# Tuning an antibody against a CPCC family cysteine-rich protein

We started with an antibody Fv that sat across a CPCC family cysteine-rich protein from Pseudomonadota, with VH mainly over a loop and strand, and VL against a helix. Every structure and binding outcome here was predicted by computer, not measured at the bench.

The target: MTAIDLNPTLMPCPCCGRRTITELGSYEICPVCRWEDDPVQSEDPDFSGGANELSLHLARIRWGSNSPGEA

The starting design: VH: QVQLVQSGAEVKKPGASVKVSCKAFGYTFTSYDIHWVRQAPGQGLEWVGWINPSLGITNYAQKFQGRVTMTRDTSISTAYMELSRLRSDDTAVYYCARNEGVNIPLDIWGQGTMVTVSS VL: DIQMTQSPSSVSASVGDRVTIACRASESIYSLLNWYQQRPGKAPQLLIYAASNLESGVPSRFSGSGSGTDFTLTINSLQPEDFATYYCQQIVGLTWTFGGGTKLEIK

Computed backbone of the complex, before any changes:
């Protein structure tokens, strides 16, 4: 966990906030929370049924992250 | 076929420790989290905690903090739960189950491991 | 911790009946609720996830509804294989909890 957070060249995962994403919006799967980085769901956090069945809003709640970029 | 196969039943004395294994078959072990759930005889389900096998990240129910350790060996696709300082009310069937990150809940369950704690 | 209360704790019903099982959360869990079936001597099996979505292979006589704090599992036209215990589970945050279970018995 902490080693991933110490790589400043990675982007924060939209769901969990850990720095795990090499390029935002490219459908990369976060190894921490398993969120697939779907740009449609990032731009519309209430949209369900994209690459992830849960919306980004609900995924953040499920993970325990209530703010963008929060771990 | 996708399945989780657990180690066999254990009989332990109070104060001992037990380590239950959960081996994954038919899927990429590191792509799914492993949860542990127990059920005392005649009782309901109780969540113990989970492990992310790719990174080794764990989270435990408050009740088990300090007594449970969850580990894995990715080379043999196996998760482990160790519970220490056993007491009689730890007698239960211990299940492992997988979930696909934030999307899919506990979709595949192991067969359960009976742990009996008696003097 | 979020407490999950299931009711009733047991229910007797006949084949063909419609059965409804309730689950209440102590605070809003949005739609983050799952339902499991456990047959005697077997591991639990997922029935419904995110309040209302049927897991693959689950018969259409099962349905789930609700959001916020009040949820229901409904079995239409009860079949002999449905005699089991049913559990709800909340999945908000990192600390998950199950309801106490509802045992469904044949009359």
């Amino acid at each position: 966990m902490t080693a991933i957070d110490l790589n400043p060249t990675l982007m924060p995962c939209p769901c969990c906030g850990r720095r795990t994403i090499t390029e935002l919006g490219s459908y990369e799967i976060c190894p921490v929370c398993r969120w697939e980085d779907d740009p449609v769901q990032s731009e519309d956090p209430d949209f369900s049924g994209g690459a992830n069945e849960l919306s980004l809003h609900l995924a953040r709640i499920r993970w325990g992250s209530n703010s963008p970029g929060e771990a | 076929q996708v399945q989780l196969v657990q180690s066999g039943a254990e009989v332990k004395k109070p104060g001992a420790s037990v380590k239950v294994s959960c081996k994954a078959f038919g899927y990429t072990f590191t792509s799914y989290d492993i949860h542990w759930v127990r059920q005392a005889p005649g009782q309901g389900l109780e969540w113990v905690g989970w492990i992310n096998p790719s990174l080794g990240i764990t989270n435990y129910a408050q009740k088990f903090q300090g007594r449970v350790t969850m580990t894995r060996d990715t080379s043999i696709s196996t998760a482990y739960m160790e519970l220490s300082r056993l007491r009689s009310d730890d007698t239960a069937v211990y299940y492992c189950a997988r979930n696909e990150g934030v999307n899919i809940p506990l979709d595949i369950w192991g067969q359960g491991t009976m742990v009996t704690v008696s003097s | 911790d979020i407490q999950m209360t299931q009711s009733p704790s047991s229910v007797s019903a006949s084949v063909g009946d419609r059965v409804t099982i309730a689950c209440r959360a102590s605070e809003s869990i949005y739609s983050l609720l799952n339902w499991y079936q456990q047959r005697p001597g077997k591991a639990p099996q997922l029935l419904i996830y995110a309040a209302s979505n049927l897991e693959s292979g689950v018969p259409s006589r099962f349905s789930g509804s609700g959001s916020g704090t009040d949820f229901t599992l409904t079995i239409n036209s009860l079949q002999p294989e449905d005699f089991a215990t049913y559990y709800c589970q909340q999945i908000v945050g990192l600390t998950w909890t199950f309801g106490g279970g509802t045992k469904l018995e044949i009359k």

Numbering is sequential along each chain. Antibody residues carry a VH or VL label, and all others are the target's.

On one side, VH Asp33 formed a salt bridge with Arg34, and VH Asn52 hydrogen-bonded to the backbone of Pro31 and Val32. VH Val102 nestled against Cys33, Trp35 and Ala59. Along the helix, VL Tyr30 and VL Leu32 covered Leu58 and Ile61, while VL Gly93 made backbone-to-backbone hydrogen bonds with Ile61 and Arg62. This design was our first lead.

## 1. VH 50 and VH 55

We began with VH tryptophan 50 to methionine and VH leucine 55 to methionine. The tryptophan had rested on Trp63, the leucine on Ile4, Pro31 and Val32. Together, the mutations neither helped nor hurt predicted binding appreciably, so the lead stayed. VH Met50 let go of Trp63 and VH Met55 of Ile4, but new hydrogen bonds elsewhere may have compensated.

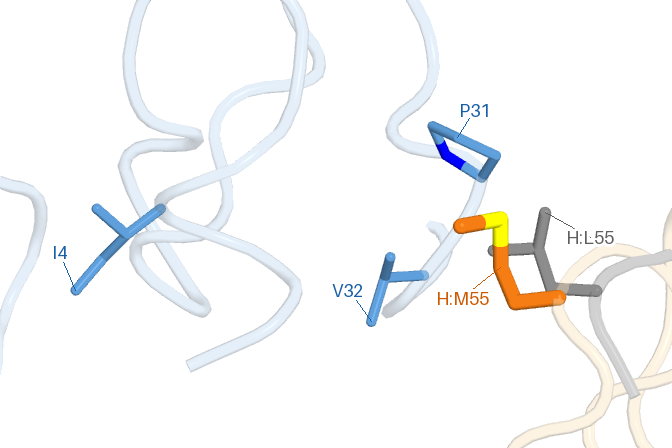
VH leucine 55 to methionine near Ile4, Pro31 and Val32, with the old side chain gray, the new orange and the target blue. Here and below, any dashes link polar atoms that lie close in one sampled model; some don't hold up in repeat predictions, and the text doesn't count them.

## 2. VH 31 and VH 104

Next came VH serine 31 to phenylalanine and VH isoleucine 104 to tyrosine, at positions that had grazed Arg34 and Glu53, respectively. Relative to the current lead, they greatly weakened the modelled association. No reliable pose emerged; perhaps these edges lacked room for aromatic rings.

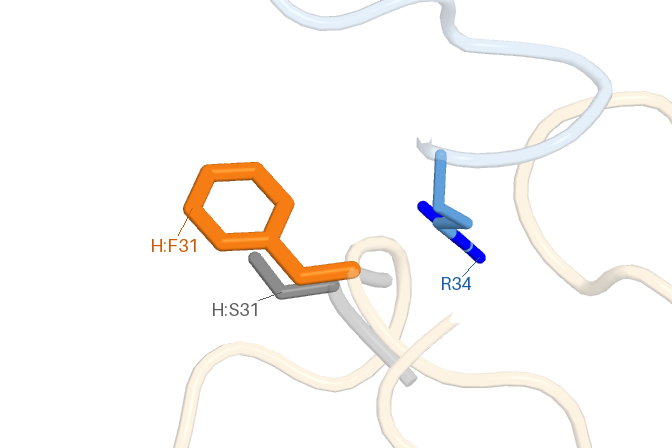
VH serine 31 to phenylalanine beside Arg34, overlaid on the earlier pose.

## 3. VH 102 and VH 104

This design combined VH valine 102 to phenylalanine, against Cys33, Trp35 and Ala59, with VH isoleucine 104 to lysine, near Glu53. One would expect it to bind far more weakly than the current lead. Its placement was uncertain, but a niche that suited valine may have been too small for phenylalanine.

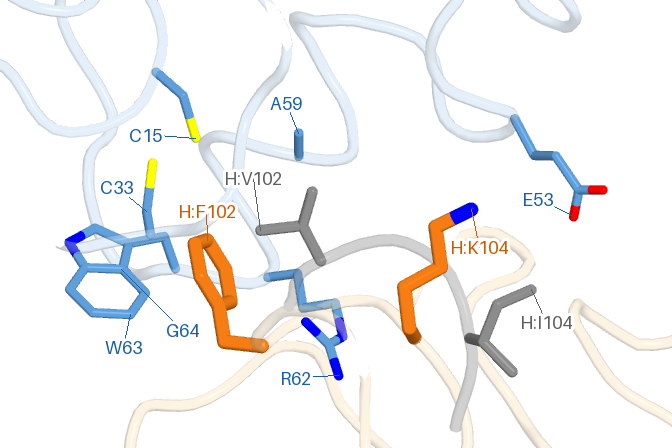
VH valine 102 to phenylalanine and VH isoleucine 104 to lysine, overlaid on the earlier pose near Cys33, Glu53, Ala59 and Arg62.

## 4. VH 50 and VL 30

VH tryptophan 50 to phenylalanine changed the ring on Trp63, and VL tyrosine 30 to valine replaced the one on Leu58 and Ile61. Grafting both onto the current lead greatly loosened its predicted grip. With no dependable pose, we could only suspect that smaller side chains left the helix poorly covered.

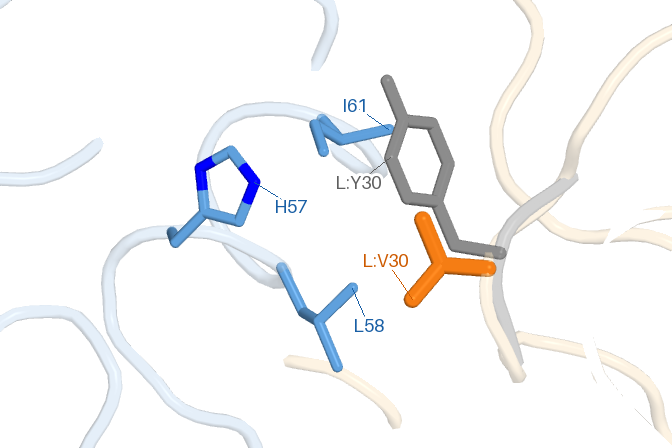
VL tyrosine 30 to valine, overlaid on the earlier pose near His57, Leu58 and Ile61.

## 5. VH 101 and VL 32

Then came VH glycine 101 to arginine and VL leucine 32 to lysine. The glycine's backbone had hydrogen-bonded to Arg62, and the leucine had touched Leu54, Leu58, Ile61 and Arg62. The antibody became a much weaker predicted binder, with no clear placement. Long, positive side chains may have crowded or repelled Arg62.

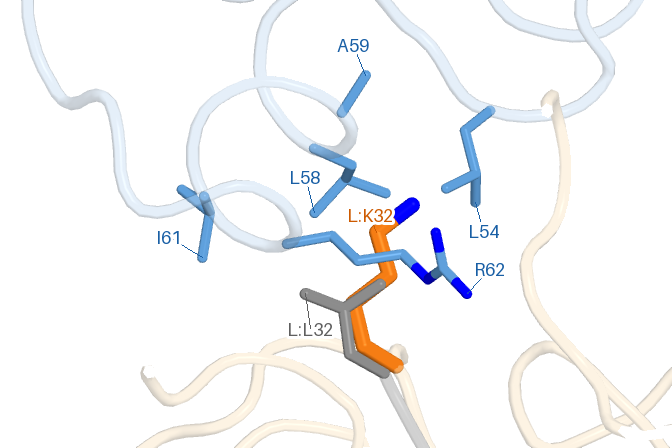
VL leucine 32 to lysine, overlaid on the earlier pose among Leu54, Leu58, Ile61 and Arg62.

## 6. VH 50 and VL 32

VH tryptophan 50 to tyrosine, at Trp63, was paired with VL leucine 32 to arginine, on that same largely hydrophobic patch. Built from the current lead, this was computed to be much the weaker binder. Its pose was unresolved. Since VH 50 had tolerated methionine, suspicion fell on losing the leucine, though neither mutation was tested alone.

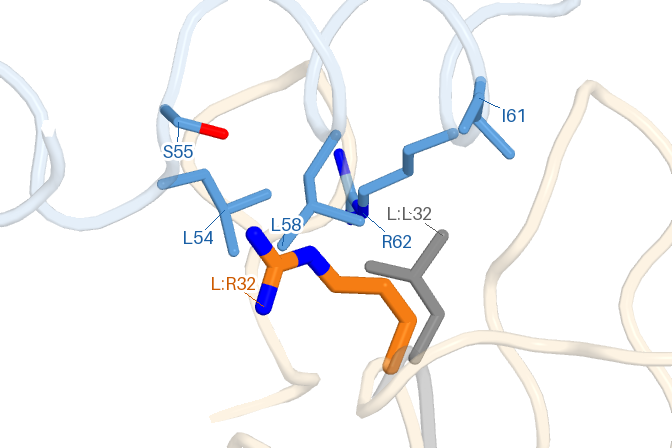
VL leucine 32 to arginine, overlaid on the earlier pose among Leu54, Leu58, Ile61 and Arg62.

## 7. VH 57 and VL 91

VH isoleucine 57 to leucine and VL isoleucine 91 to leucine moved a branch in each side chain. The first had contacted Met1 and Val32, the second Arg62. Predicted binding was essentially unaffected, and the lead stayed. VH Leu57 only brushed Thr2 and Val32, and VL Leu91 Arg62, suggesting that close packing here was dispensable.

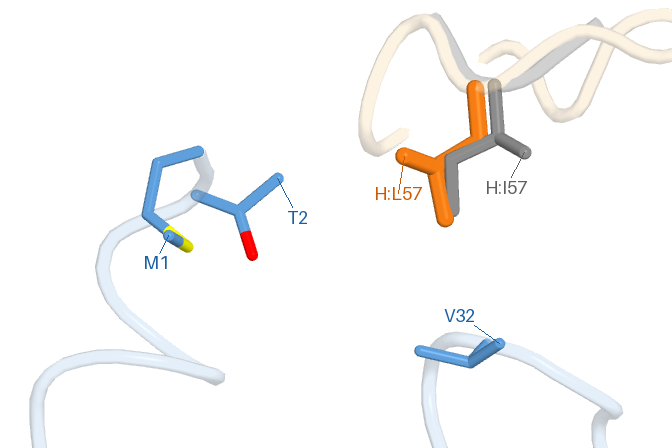
VH isoleucine 57 to leucine near Met1, Thr2 and Val32.

## 8. VH 30 and VH 55

VH threonine 30 to asparagine came with VH leucine 55 to glutamate. The threonine's backbone had hydrogen-bonded to Arg34, and the leucine had covered Ile4, Pro31 and Val32. Relative to the current lead, the modelled association weakened. No pose was trustworthy, but a carboxylate would plausibly resist shedding water against that greasy patch.

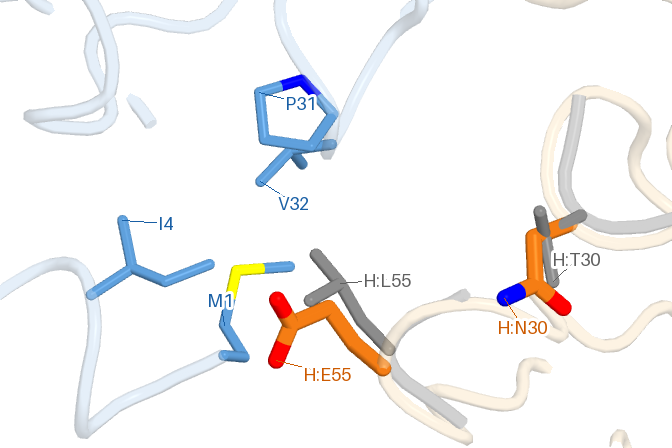
VH leucine 55 to glutamate and VH threonine 30 to asparagine, overlaid on the earlier pose with Ile4, Pro31 and Val32.

## 9. VH 53 and VH 101

Here we had VH proline 53 to valine and VH glycine 101 to tyrosine. The proline had skimmed Arg34, while the glycine's backbone had held Arg62. We would expect far weaker binding than the current lead's. No convincing pose appeared. Proline and glycine both govern backbone shape, so either loop may have been distorted.

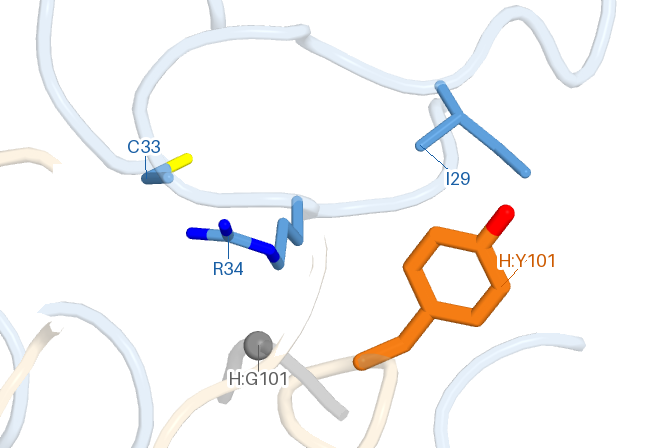
VH glycine 101 to tyrosine with Ile29, Cys33 and Arg34.

## 10. VH 57 and VH 99

VH isoleucine 57 to leucine returned, at Met1 and Val32, now with VH asparagine 99 to glutamate. The asparagine had hardly reached Arg62. Grafting these on improved the predicted grip, and this became the current lead. VH Glu99 formed a salt bridge with Arg62 and VH Leu57 kept Val32, although VH Asn52 lost a hydrogen bond to Arg34. The charge pair seemed the likelier cause, since the leucine had brought no gain in design 7.

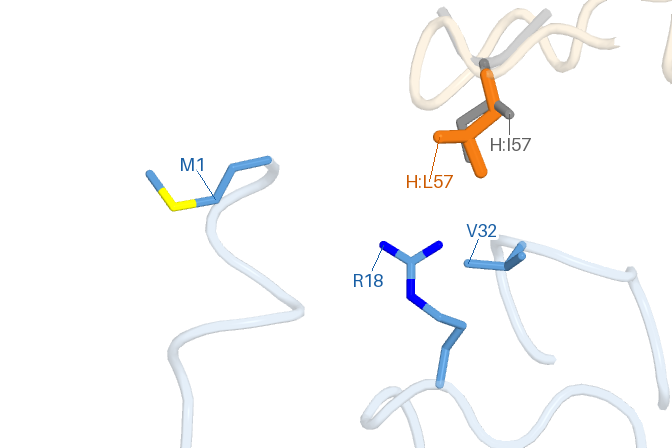
VH isoleucine 57 to leucine near Met1, Arg18 and Val32.

## 11. VH 35 and VL 30

Next were VH histidine 35 to tryptophan and VL tyrosine 30 to lysine. The histidine had made no lasting contact; the tyrosine had lain on Leu58 and Ile61. With both introduced, the antibody became a weaker predicted binder. VL Lys30 kept both partners and VH Trp35 grazed Arg62, so the contacts offered no clear explanation.

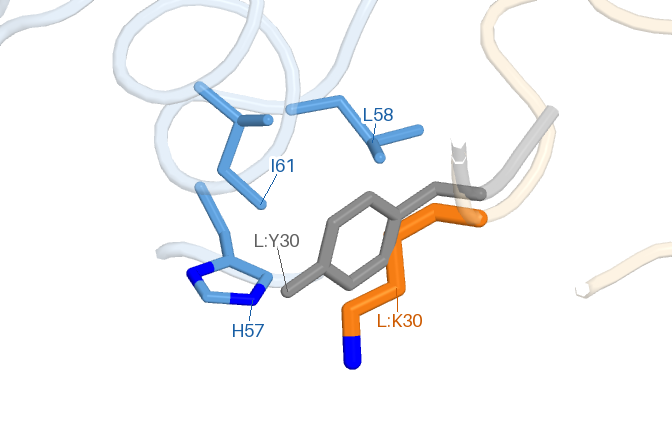
VL tyrosine 30 to lysine beside His57, Leu58 and Ile61.

## 12. VH 101 and VH 104

VH glycine 101 to tryptophan joined VH isoleucine 104 to serine. In the current lead, the glycine lightly touched Arg34 and Arg62, and the isoleucine had no steady partner. This was by far the weaker binder in the prediction, without a reliable pose. Arginine, tyrosine and tryptophan now all suggested that VH 101 needed to stay small, though each came with another mutation.

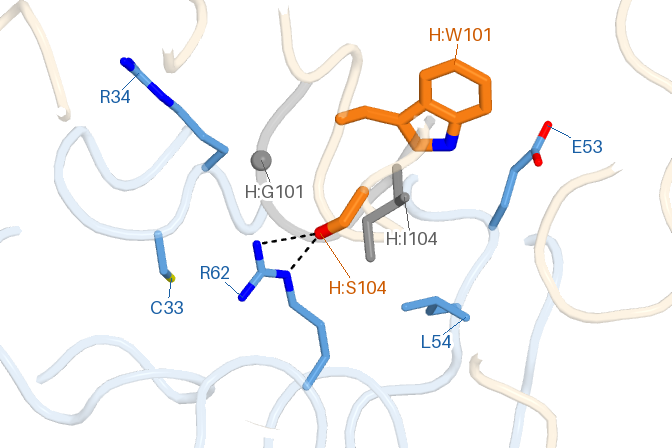
VH glycine 101 to tryptophan and VH isoleucine 104 to serine, with Arg34, Glu53 and Arg62.

## 13. VH 104 and VL 92

VH isoleucine 104 to proline, at that unengaged position, accompanied VL valine 92 to leucine, against Ile61. The pair hurt computed binding. VH Pro104 reached Leu54 and VL Leu92 kept Ile61, but VL Leu32 and VL Gly93 lost their hold on Ile61, and VL Ile91 on Arg62. VL apparently sat less snugly on the helix.

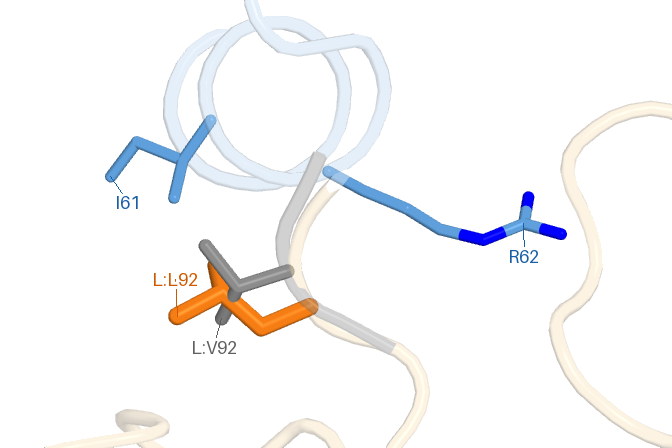
VL valine 92 to leucine beside Ile61 and Arg62.

## 14. VH 30 and VH 52

We moved to VH threonine 30 to tryptophan and VH asparagine 52 to glutamine. The threonine's backbone had bonded to Arg34, and the asparagine to the backbone of Pro31 and Val32. Relative to the current lead, the predicted association weakened sharply. The pose was uncertain; a longer amide might have overshot its partners, or the tryptophan crowded the site.

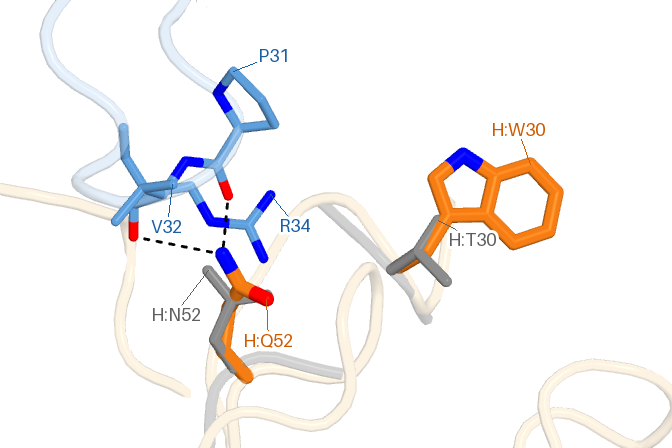
VH asparagine 52 to glutamine and VH threonine 30 to tryptophan, with Pro31, Val32 and Arg34.

## 15. VH 50 and VH 52

VH tryptophan 50 to isoleucine and VH asparagine 52 to glutamate replaced the partners of Trp63 and of that same backbone. One would expect this design to bind more weakly than the current lead. The pose shifted, both new residues met Pro68, and VH Thr30 and VH Asp33 lost their bonds to Arg34. Glutamate is longer than asparagine and lacks its hydrogen-bond donor, which may have unseated this side.

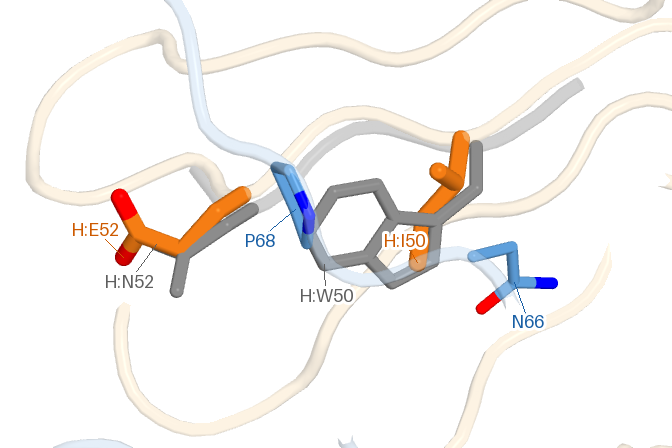
VH asparagine 52 to glutamate and VH tryptophan 50 to isoleucine near Asn66 and Pro68, with the old binder overlaid on the new pose.

## 16. VH 106 and VL 96

Then came VH leucine 106 to isoleucine and VL tryptophan 96 to phenylalanine. The leucine had lacked steady contact, while the tryptophan had leaned on Arg62. Grafting them on tightened the modelled grip, and both were carried forward. VH Ile106 stayed clear of the target, VL Phe96 only brushed Arg62, and VL Leu94 gained a backbone-to-backbone hydrogen bond with Arg62. Perhaps repacking let that VL loop settle closer.

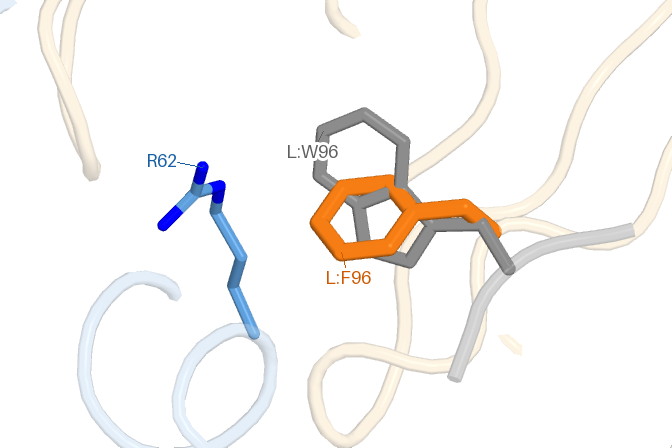
VL tryptophan 96 to phenylalanine beside Arg62.

## 17. VH 105 and VL 91

VH proline 105 to arginine was paired with VL isoleucine 91 to glycine. Only the isoleucine had made steady contact, with Arg62. Once both were introduced, the antibody became a tighter predicted binder and the current lead. VH Arg105 found no lasting target partner and VL Gly91 scarcely met Arg62. Yet Arg62 gained a salt bridge from VH Asp33 and packing from VH Ile104, suggesting that the loops had rearranged around it.

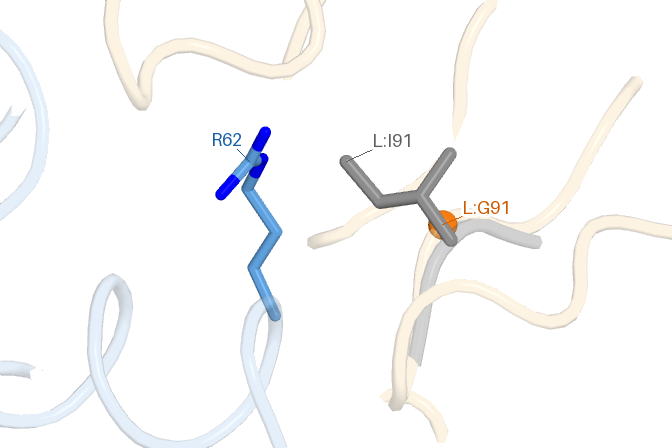
VL isoleucine 91 to glycine beside Arg62.

## 18. VH 30 and VL 32

VH threonine 30 to glutamate, at the backbone bond to Arg34, joined VL leucine 32 to phenylalanine, on Leu58, Ile61 and Arg62. Built from the current lead, this was predicted to be much the weaker binder. VH Glu30 kept its bond, but VL Phe32 traded Ile61 for Leu54. VH Asp33 lost its bridge to Arg62, and VH Trp50 left Trp63. The larger ring may have nudged the helix out of place.

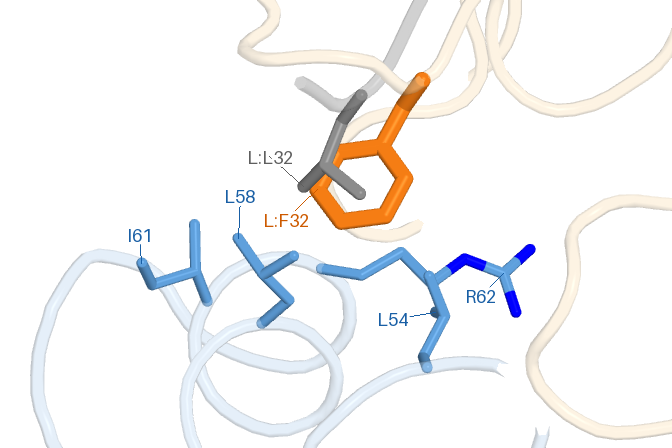
VL leucine 32 to phenylalanine among Leu54, Leu58, Ile61 and Arg62.

## What this target wants

Design 17 was the best overall, carrying VH Leu57, VH Glu99, VH Arg105, VH Ile106, VL Gly91 and VL Phe96. It was predicted to bind far better than the start, with moderate confidence in its interface.

Its sequence: VH: QVQLVQSGAEVKKPGASVKVSCKAFGYTFTSYDIHWVRQAPGQGLEWVGWINPSLGLTNYAQKFQGRVTMTRDTSISTAYMELSRLRSDDTAVYYCAREEGVNIRIDIWGQGTMVTVSS VL: DIQMTQSPSSVSASVGDRVTIACRASESIYSLLNWYQQRPGKAPQLLIYAASNLESGVPSRFSGSGSGTDFTLTINSLQPEDFATYYCQQGVGLTFTFGGGTKLEIK

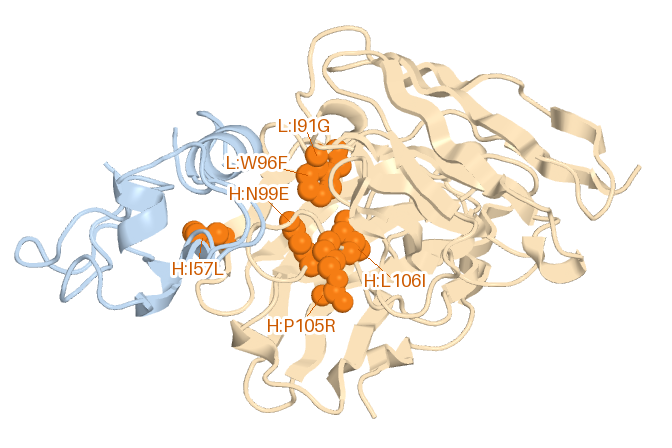
The final complex, with the target pale blue, the binder pale orange and side chains that differ from the start as orange spheres.

So what did the predictions favor? First came acidic partners for the target's arginines: VH Asp33 for Arg34 and Arg62, and VH Glu99 for Arg62. Smaller residues at VL 91 and VL 96 accompanied gains, though neither was tested alone, and the backbones of VL Gly93 and VL Leu94 held the helix.

Around that center, they favored modest aliphatic side chains at VH 55, VH 102 and VL 32, an aromatic ring at VL 30, and asparagine's short amide at VH 52. With the caution that mutations came in pairs, they argued against bulk at VH 101 and VH 102, longer side chains at VH 52, charge on the hydrophobic patches, and trading VL Leu32 for either a positive charge or a ring.